Heavy- and light-chain substitutions at a helical, acidic site on an Hpt domain-containing protein

The most distinctive residue of this site is an aspartate that lies directly beside a phenylalanine in a target helix, so that a binder meets negative charge and greasy surface side by side. The target is an Hpt domain-containing protein from a Lachnospiraceae bacterium, and the binder is an antibody Fv with a heavy and a light chain. All structures here are modelled, and every stated effect on binding is a computed judgement of the interface, not a measurement. Residues are numbered sequentially along each chain.

Target sequence: MSDRLFRESDGIDEDTCLSMYDNSYDFYKLVLESFMNDMEKAVNGMKEHFAAEDAENYRIFVHGLKGVGGSAGATHLVEMATQSNALIKEGKWEEAAKFHEPIINELERLREIIPERIRSHTGQ

Starting binder, heavy and light chains: VH: EVQLVESGGGLVQPGGSLRLSCAASGFNLRRVILHWVRQAPGKGLEWVAYIAPLVGKTSYADSVKGRFTISADTSKNTAYLQMNSLRAEDTAVYYCARLPQETRGGEPNDYWGQGTLVTVSS VL: DIQMTQSPSSLSASVGDRVTITCRASQSVEKYLAWYQQKPGKAPKLLIYSASNLQSGVPSRFSGSGSGTDFTLTISSLQPEDFATYYCQQLKSEPFTFGQGTKVEIK

In silico complex, binder last:
């Protein structure tokens, strides 16, 4: 009845999230759906501002990923976004820019995984 | 212990407005789905709306879309139902509730308030 | 919208009778179906969740069965305190519609 939503290899801290959400899968799925929308916006915004080398506006999207990723349990994404955000605040754009591809890749990976896990979970 | 207490019901003219409150205790309203369900006198239950405050998600029944707004003030652990352009068919007892959900390792519980009566009459 | 149709609308039965109430969804709701009991002047109370799981504290004479579109609530031996109206509700998709209700009267 209460099977896990994610596999261990997915890299999502489901246990911490469910502890925060009164063990509710229905609520967690709403959080994940909101996260899907935020990731889409972040991918588009990050690509646009990365191409323009616009560090200030790029940071807005990366900073947002810390919050929404934390609510969803995307711990690897949050770790990278935190480092990139901090480097931009220190004026170290070239160092921060090295996180761009890894962050985009993680966002795209999660955007493929999350809908499938939600769909599979409702089949029980 | 989980408790829900509705207030703000009363008599109002058609076209009028009323705001209901649902004071929650024993849990953090920010992290749950809270529903409003109504029941016209002598009639069945009708789902009205929900809010998931953490993510700002709301949903409404077609019968109330555009007229009712559900909201939450998480600092007061209180949800609200703002009802505008009221009609006679909105006359009902209004309940706030936590409805059964799929959970990890446990059974769901439902929680309901006592209800508050809204009467829309000329 | 998923429409929920209960039958019968009302029934009268004697203490000790087996009572069966049905609920039909206009499209599959899988197992996302709840049954509630409501007594006059009171809020509803959950009896069955996920179609067939008995809520804690609910007497074992209550049971639920079904999946997809057809669901049944059974009271195996009706007791005087079971005088109430019973509702099903689908929780698969918004709006989370209820059936019309079934009033059970004790003769």
């Amino acid at each position: 009845m209460s099977d896990r939503l994610f596999r261990e290899s997915d890299g999502i801290d489901e246990d911490t999230c469910l502890s925060m959400y009164d063990n509710s899968y229905d609520f967690y799925k709403l959080v994940l759906e909101s996260f899907m929308n935020d990731m889409e916006k972040a991918v588009n915004g990050m690509k646009e501002h990365f191409a323009a080398e616009d560090a200030e506006n790029y940071r807005i999207f990366v900073h947002g990923l810390k919050g929404v990723g934390g609510s969803a349990g995307a711990t690897h994404l949050v770790e990278m976004a935190t480092q990139s955000n901090a480097l931009i605040k220190e004026g170290k754009w070239e160092e921060a820019a090295k996180f761009h591809e890894p962050i985009i890749n993680e966002l795209e990976r999660l955007r493929e995984i999350i809908p499938e896990r939600i769909r599979s979970h409702t089949g029980q | 212990e989980v408790q829900l207490v509705e207030s703000g019901g009363g008599l109002v003219q058609p076209g009028g407005s009323l705001r209901l409150s649902c004071a929650a205790s024993g849990f953090n309203l920010r992290r749950v789905i809270l529903h409003w369900v109504r029941q016209a006198p002598g009639k069945g239950l009708e789902w009205v709306a929900y809010i998931a405050p953490l993510v700002g998600k709301t949903s409404y029944a077609d019968s109330v879309k555009g007229r009712f707004t559900i909201s939450a003030d998480t600092s007061k652990n209180t949800a609200y139902l703002q009802m505008n352009s009221l009609r006679a068919e909105d006359t009902a007892v209004y309940y706030c509730a936590r409805l059964p959900q799929e959970t990890r390792g446990g059974e769901p519980n439902d929680y309901w308030g006592q209800g508050t009566l809204v009467t829309v009459s000329s | 919208d998923i429409q929920m149709t209960q039958s019968p609308s009302s029934l009268s039965a004697s203490v000790g009778d087996r009572v069966t109430i049905t609920c039909r969804a206009s499209q599959s709701v899988e197992k996302y179906l709840a049954w509630y009991q409501q007594k006059p002047g009171k809020a509803p109370k959950l009896l069955i969740y996920s179609a067939s799981n008995l809520q804690s504290g609910v007497p074992s004479r209550f049971s639920g069965s079904g999946s997809g579109t057809d669901f049944t609530l059974t009271i195996s031996s009706l007791q005087p305190e079971d005088f109430a109206t019973y509702y099903c509700q689908q929780l698969k998709s918004e709006p989370f519609t209820f059936g019309q209700g079934t009033k059970v009267e004790i003769k």

The aspartate is target Asp26, and its neighbour is Phe27. In the starting model, heavy Ile33 packs on both and on target Leu30, while heavy Ala52 also packs on Phe27. The third heavy-chain loop (CDR-H3) supplies most of the polar contacts. Each mutant below is compared with the parent sequence, meaning the best design so far.

1. The first mutant combines heavy Pro100Ser/Arg104Val with light Lys31Arg. Heavy Arg104, in CDR-H3, forms a salt bridge with target Asp15, hydrogen-bonds to Ser19 and Asn23, and packs on Leu18, Asn23 and Tyr25. Heavy Pro100 lightly touches Asp26, and light Lys31 lightly touches Met1. The mutant is predicted to grip the target far less tightly, so the parent sequence stands. The model gives no reliable placement, and no new contacts can be read from it. A likely contributor is that valine, being uncharged, cannot replace arginine's salt bridge with Asp15, although the three substitutions are not separated.

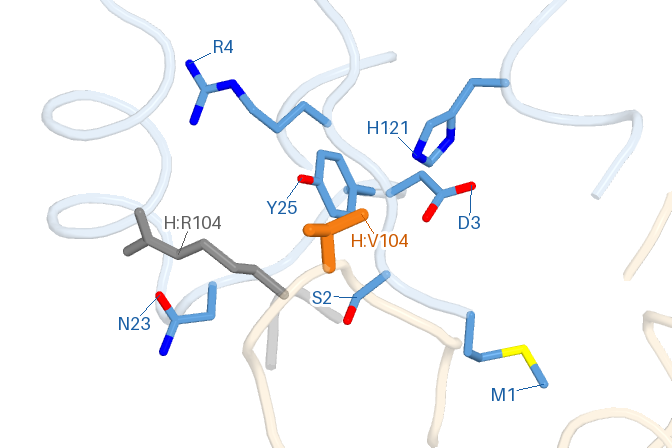
Close-up of heavy Arg104Val laid onto the earlier design's pose, with the old side chain gray, the new one orange, and target residues including Asn23 and Tyr25 blue. Dashes in these pictures mark polar contacts in a single prediction; the description keeps to bonds found in a majority of the models.

2. The second mutant carries heavy Arg98Glu and light Asn53Ile. Heavy Arg98, also in CDR-H3, forms a salt bridge with target Asp22; light Asn53, in CDR-L2, has no steady contact. The predicted binding call is a loss, and the parent sequence is kept. Glu98 makes no steady contact, light Ile53 remains uninvolved, and heavy Asn109 gains a hydrogen bond to Asp22. The likely reason is charge: glutamate and Asp22 are both negative, so the former attraction cannot survive.

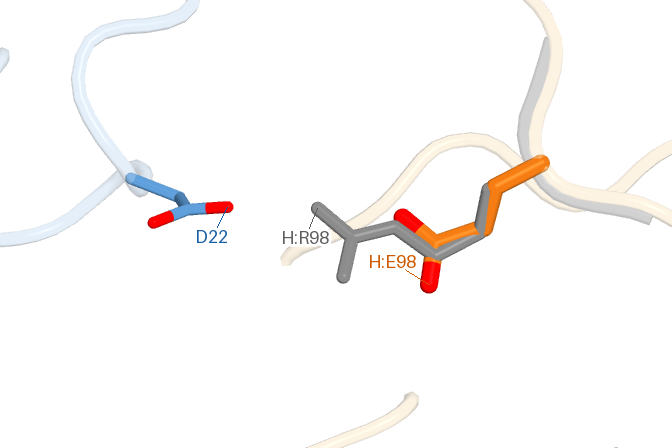
Close-up of heavy Arg98Glu beside target Asp22.

3. The third mutant is heavy Leu54Phe/Pro100His. Heavy Leu54, in CDR-H2, packs on target Tyr21 and Phe27, and heavy Pro100 makes only its light touch on Asp26. The predicted outcome is a strongly destabilized complex, and the parent sequence is unchanged. No dependable pose emerges, so the contacts do not explain the result. Phenylalanine's greater bulk at position 54 is one possible cause, but histidine at position 100 cannot be excluded.

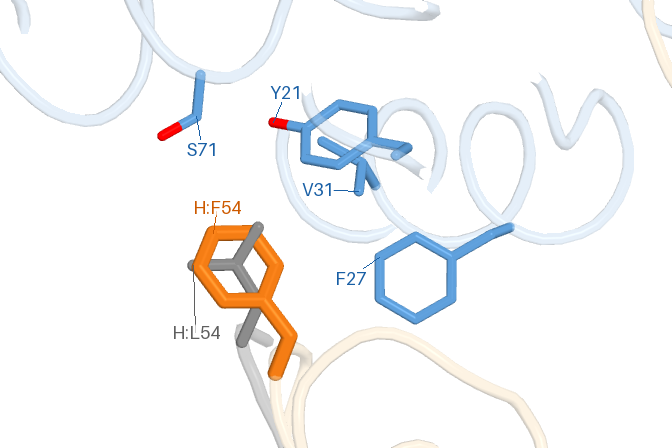
Close-up of heavy Leu54Phe with target Tyr21, Phe27, Val31 and Ser71.

4. The fourth mutant is heavy Arg31Leu/Arg104Asn. Heavy Arg31, in CDR-H1, packs on target Tyr21, while Arg104 holds the extensive set of contacts described above. The predicted binding outlook is strongly negative, and the parent sequence is retained. Again the modelled pose is too uncertain to supply contacts. Asparagine is polar but uncharged, so it probably cannot restore the salt bridge with Asp15; the share owed to Arg31Leu is unknown.

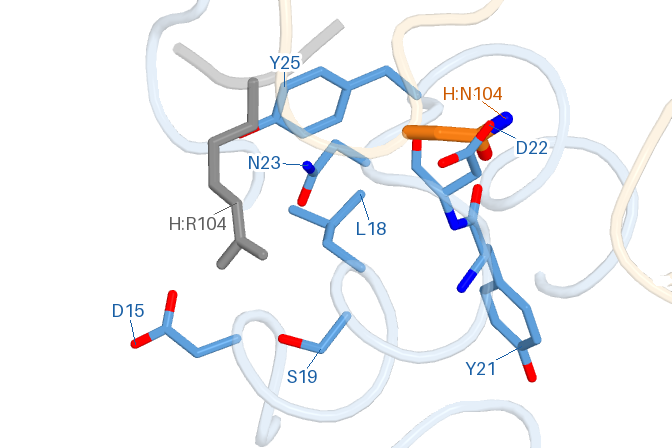
Close-up of heavy Arg104Asn laid onto the earlier design's pose, with target residues including Asp15, Ser19 and Asn23.

5. The fifth mutant joins heavy Gln101Glu to light Glu30Lys. Heavy Gln101, in CDR-H3, hydrogen-bonds to target Ser24 and packs on Asp26; light Glu30, in CDR-L1, lightly touches Thr122. For this binder, the pair is predicted to help binding, and it becomes the parent sequence. Glu101 keeps both contacts, though its negative charge now lies close to that of Asp26. Light Lys30 lightly touches Thr122 and Gly123, while heavy Arg104 no longer packs on Tyr25. These changes do not clearly explain the gain.

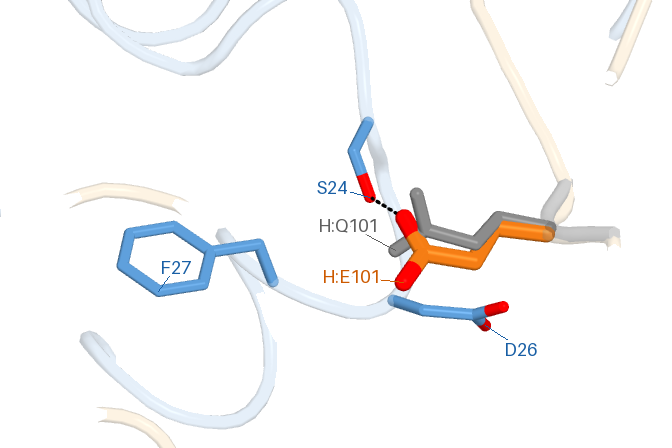
Close-up of heavy Gln101Glu with target Ser24, Asp26 and Phe27.

6. The sixth mutant is heavy Glu102Trp/Thr103Tyr, within CDR-H3. Heavy Glu102 forms a salt bridge with target Lys29, and its backbone hydrogen-bonds to Tyr25 and Asp26, even though its side chain is close to the like-charged Asp26. Heavy Thr103 packs on Asn23. The mutant is predicted to grip the target far less tightly, and the parent sequence remains. No trustworthy contacts are available for either new residue. Tryptophan has no charge to pair with Lys29, which may contribute, but the two substitutions cannot be told apart.

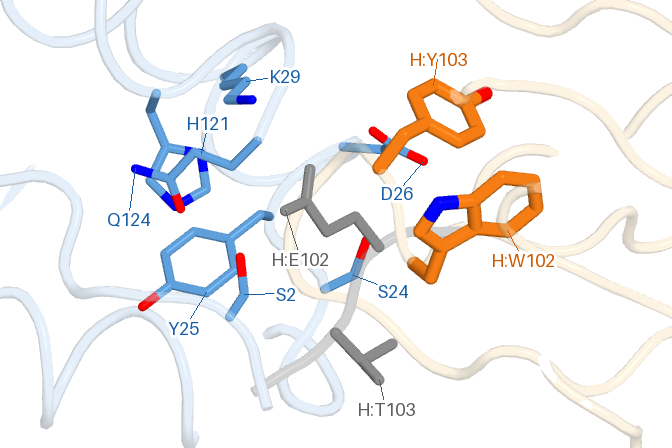
Close-up of heavy Glu102Trp/Thr103Tyr laid onto the earlier design's pose, with target residues including Tyr25, Asp26 and Lys29.

7. The seventh mutant pairs heavy Glu102Gly with light Lys30Ala. Glu102 has the Lys29 salt bridge and backbone hydrogen bonds just described; light Lys30 lightly touches target Thr122 and Gly123. The predicted binding call is a large loss, and the parent sequence stays in place. Gly102 retains only its backbone hydrogen bond to Asp26, and light Ala30 has no steady contact. Heavy Glu101 now packs on Ser24, while heavy Arg104 loses its hydrogen bond to Ser19. The likely reason is that glycine has no side chain with which to pair with Lys29.

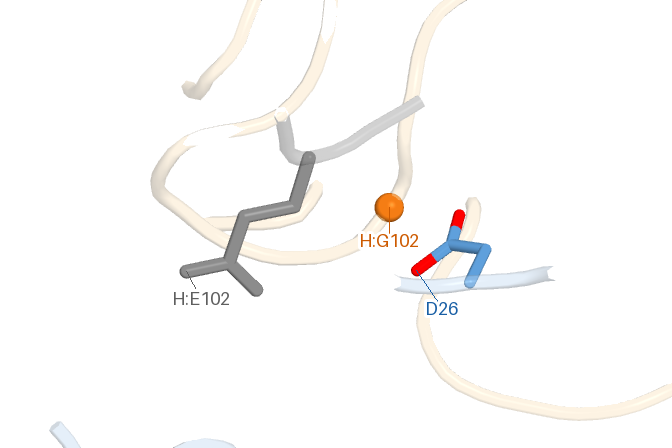
Close-up of heavy Glu102Gly near target Asp26, with the old binder laid onto the new pose.

8. The eighth mutant combines heavy Val32Arg/Glu101Leu with light Tyr32Gln. Heavy Val32, in CDR-H1, lightly touches target Phe27; heavy Glu101 hydrogen-bonds to Ser24 and packs on Asp26; light Tyr32, in CDR-L1, hydrogen-bonds to the backbone of Gly123. The predicted outcome is a strongly destabilized complex, and the parent sequence is not replaced. Heavy Arg32 gains a salt bridge with Asp22 and packs on it, and Arg104 again packs on Tyr25. Leu101, however, keeps only the packing on Asp26, and light Gln32 has no steady contact. Leucine's nonpolar side chain cannot hydrogen-bond to Ser24, a probable part of the loss.

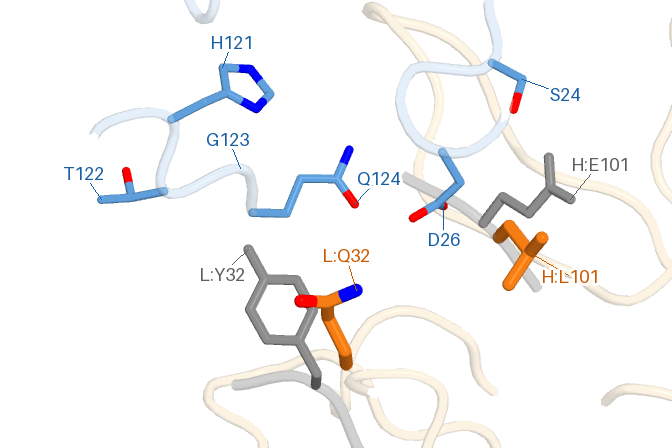
Close-up of heavy Glu101Leu and light Tyr32Gln with target residues including Ser24, Asp26 and Gly123.

9. The ninth mutant carries heavy Asn109Lys and light Tyr32Arg. Heavy Asn109 has no steady contact in the parent model, whereas light Tyr32 hydrogen-bonds to the backbone of target Gly123. The predicted binding outlook is positive, and this mutant becomes the parent sequence. Light Arg32 exchanges the Gly123 contact for a salt bridge with Asp26, heavy Lys109 still touches nothing steadily, and heavy Arg104 regains its packing on Tyr25. The attraction between arginine and Asp26 is the likeliest reason for the gain.

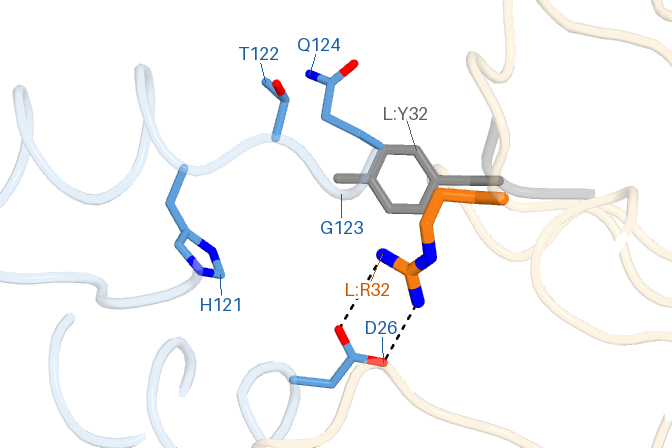
Close-up of light Tyr32Arg with target Asp26, His121, Thr122, Gly123 and Gln124.

10. The tenth mutant combines heavy Arg31Phe/Val55Ile with light Lys30Leu. Heavy Arg31 lightly touches target Met20, Tyr21 and Phe27; heavy Val55, in CDR-H2, packs on Val31 and Ser34; light Lys30 lightly touches Thr122. For this binder, the combination is predicted to help binding, and it is carried forward as the parent sequence. Heavy Phe31 packs firmly on Met20 and Tyr21, Ile55 adds target Leu30 to its contacts, and light Leu30 still only brushes Thr122. Larger nonpolar contact probably contributes, though no single substitution can claim the gain.

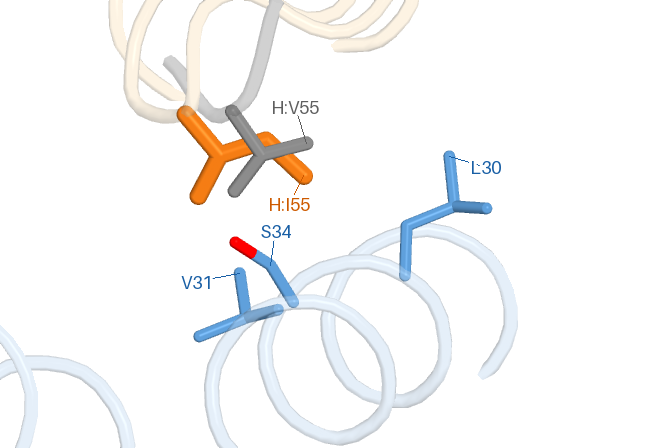
Close-up of heavy Val55Ile with target Leu30, Val31 and Ser34.

11. The eleventh mutant is heavy Phe31Met/Val32Asp/Leu54Met. Phe31 packs on target Met20 and Tyr21, Val32 lightly touches Phe27, and Leu54 packs on Tyr21 and Phe27. The mutant is predicted to grip the target far less tightly, so the parent sequence is kept. With no reliable pose, the new contacts remain unknown. Aspartate would bring a charge near nonpolar Phe27, a plausible source of trouble, but the three substitutions are not resolved.

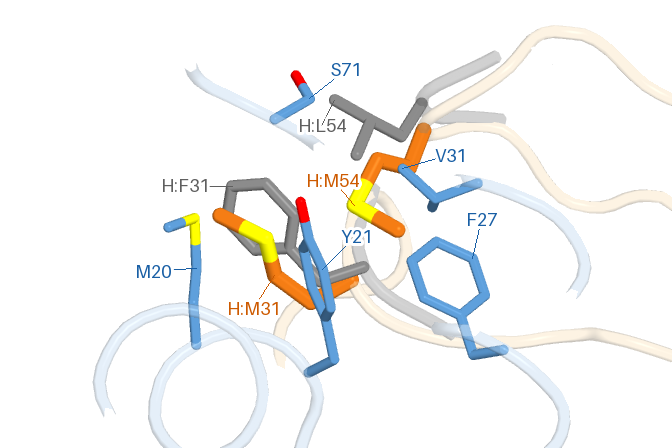
Close-up of heavy Phe31Met and Leu54Met laid onto the earlier design's pose, with target residues including Met20, Tyr21 and Phe27.

12. The twelfth mutant is heavy Tyr50Met/Thr103Val. Heavy Tyr50, in CDR-H2, packs on target Leu30, and heavy Thr103 packs on Asn23. The predicted binding call is essentially no change, and the parent sequence is retained. Met50 only grazes target Leu30, Val103 still packs on Asn23, and light Leu30 now packs on Thr122. Valine is close to threonine in size, which probably explains why the packing on Asn23 persists.

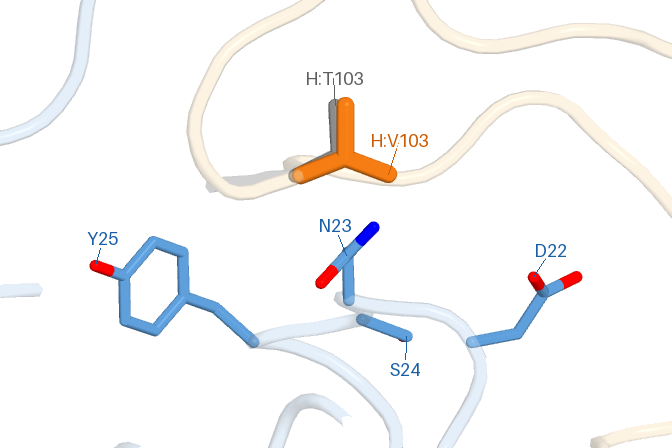
Close-up of heavy Thr103Val with target Asp22, Asn23, Ser24 and Tyr25.

13. The thirteenth mutant is heavy Ile55Val/Glu101Thr. Ile55 packs on target Leu30, Val31 and Ser34; Glu101 hydrogen-bonds to Ser24 and packs on Asp26 despite their like charges. The predicted outcome leaves the complex about as stable as before, and the parent sequence does not change. Val55 loses the contact with Leu30, while Thr101 hydrogen-bonds to and packs on both Ser24 and Asp26. Threonine is polar but uncharged, so it probably keeps the hydrogen bonding without the like-charge contact.

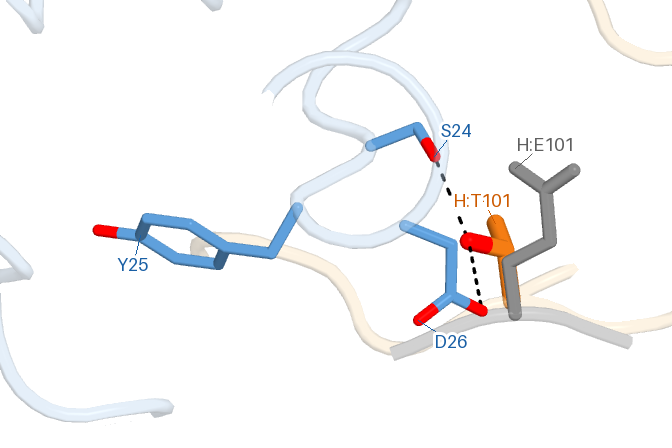
Close-up of heavy Glu101Thr with target Ser24, Tyr25 and Asp26.

14. The fourteenth mutant is heavy Phe31Tyr/Ile33Val/Arg104Tyr. Phe31 packs on target Met20 and Tyr21, Ile33 packs on Asp26, Phe27 and Leu30, and Arg104 retains its salt bridge with Asp15 and surrounding contacts. The predicted binding outlook is strongly negative, and the parent sequence stands. No new contacts can be assigned with confidence. Tyrosine lacks the positive charge needed to pair with Asp15, a likely contributor among three unseparated substitutions.

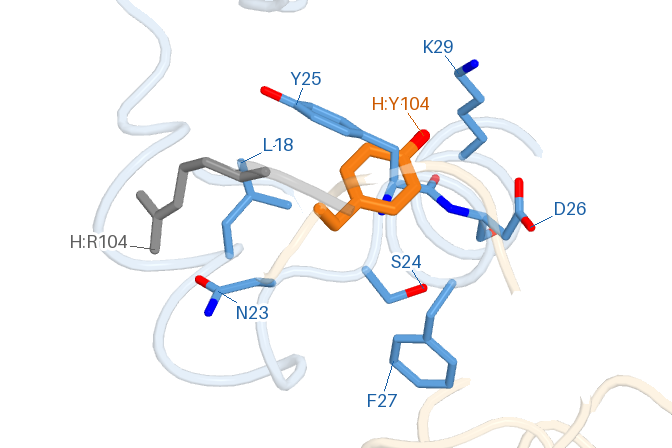
Close-up of heavy Arg104Tyr laid onto the earlier design's pose, with target residues including Leu18, Asn23 and Tyr25.

15. The fifteenth mutant is heavy Phe31Leu/Tyr50Phe. Phe31 packs on target Met20 and Tyr21, and Tyr50 packs on Leu30. For this binder, the pair is predicted to be nearly binding-neutral, and the parent sequence is kept. Leu31 holds Tyr21 but loses Met20, whereas Phe50 preserves the packing on Leu30. Both replacements are nonpolar, which probably suits these greasy contacts.

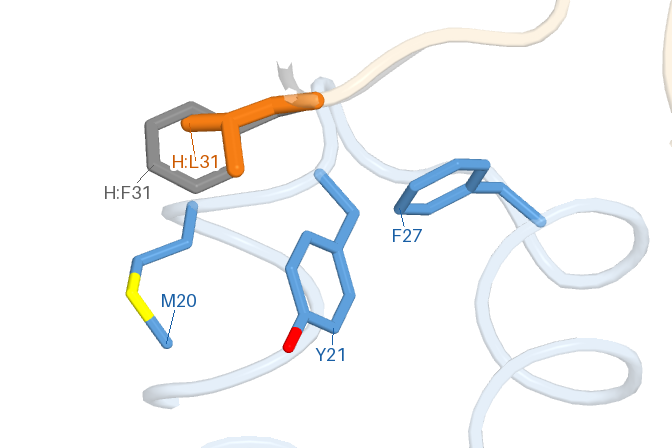
Close-up of heavy Phe31Leu with target Met20, Tyr21 and Phe27.

The best design overall is the tenth mutant, predicted to bind far better than the starting binder. It carries heavy Arg31Phe, Val55Ile, Gln101Glu and Asn109Lys, with light Glu30Leu and Tyr32Arg.

Final binder, heavy and light chains: VH: EVQLVESGGGLVQPGGSLRLSCAASGFNLRFVILHWVRQAPGKGLEWVAYIAPLIGKTSYADSVKGRFTISADTSKNTAYLQMNSLRAEDTAVYYCARLPEETRGGEPKDYWGQGTLVTVSS VL: DIQMTQSPSSLSASVGDRVTITCRASQSVLKRLAWYQQKPGKAPKLLIYSASNLQSGVPSRFSGSGSGTDFTLTISSLQPEDFATYYCQQLKSEPFTFGQGTKVEIK

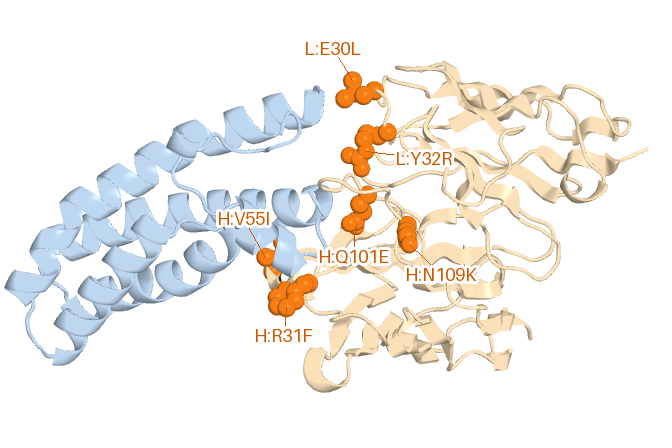
The whole final complex, with the target pale blue, the binder pale orange, and the side chains that differ from the start shown as orange spheres.

The predictions favor a binder that matches the target's charges and covers its nonpolar helix surface. Heavy Arg104 appears central: valine, asparagine and tyrosine there all occur in much weaker predicted mutants, though always with other substitutions. Positive charge is also favored at heavy 98, facing Asp22, and at light 32, facing Asp26. Heavy Glu102 suits Lys29, and both tryptophan and glycine there accompany large predicted losses.

Heavy 101 seems to need a polar side chain that reaches Ser24; glutamate and threonine are both accommodated, while leucine appears in a poor combination. Around Tyr21, Phe27 and Leu30, nonpolar contact is preferred. Heavy 31 accepts phenylalanine or leucine, heavy 50 tolerates tyrosine, phenylalanine or methionine, and heavy 55 accepts isoleucine or valine. Leucine is the safest choice at heavy 54, and isoleucine at heavy 33, but the evidence at both is confounded. At heavy 103, threonine or valine maintains contact with Asn23. The main things to avoid are losing the positive charges that face Asp15 and Asp22, losing the negative charge that faces Lys29, and, more tentatively, placing a charged residue at heavy 32.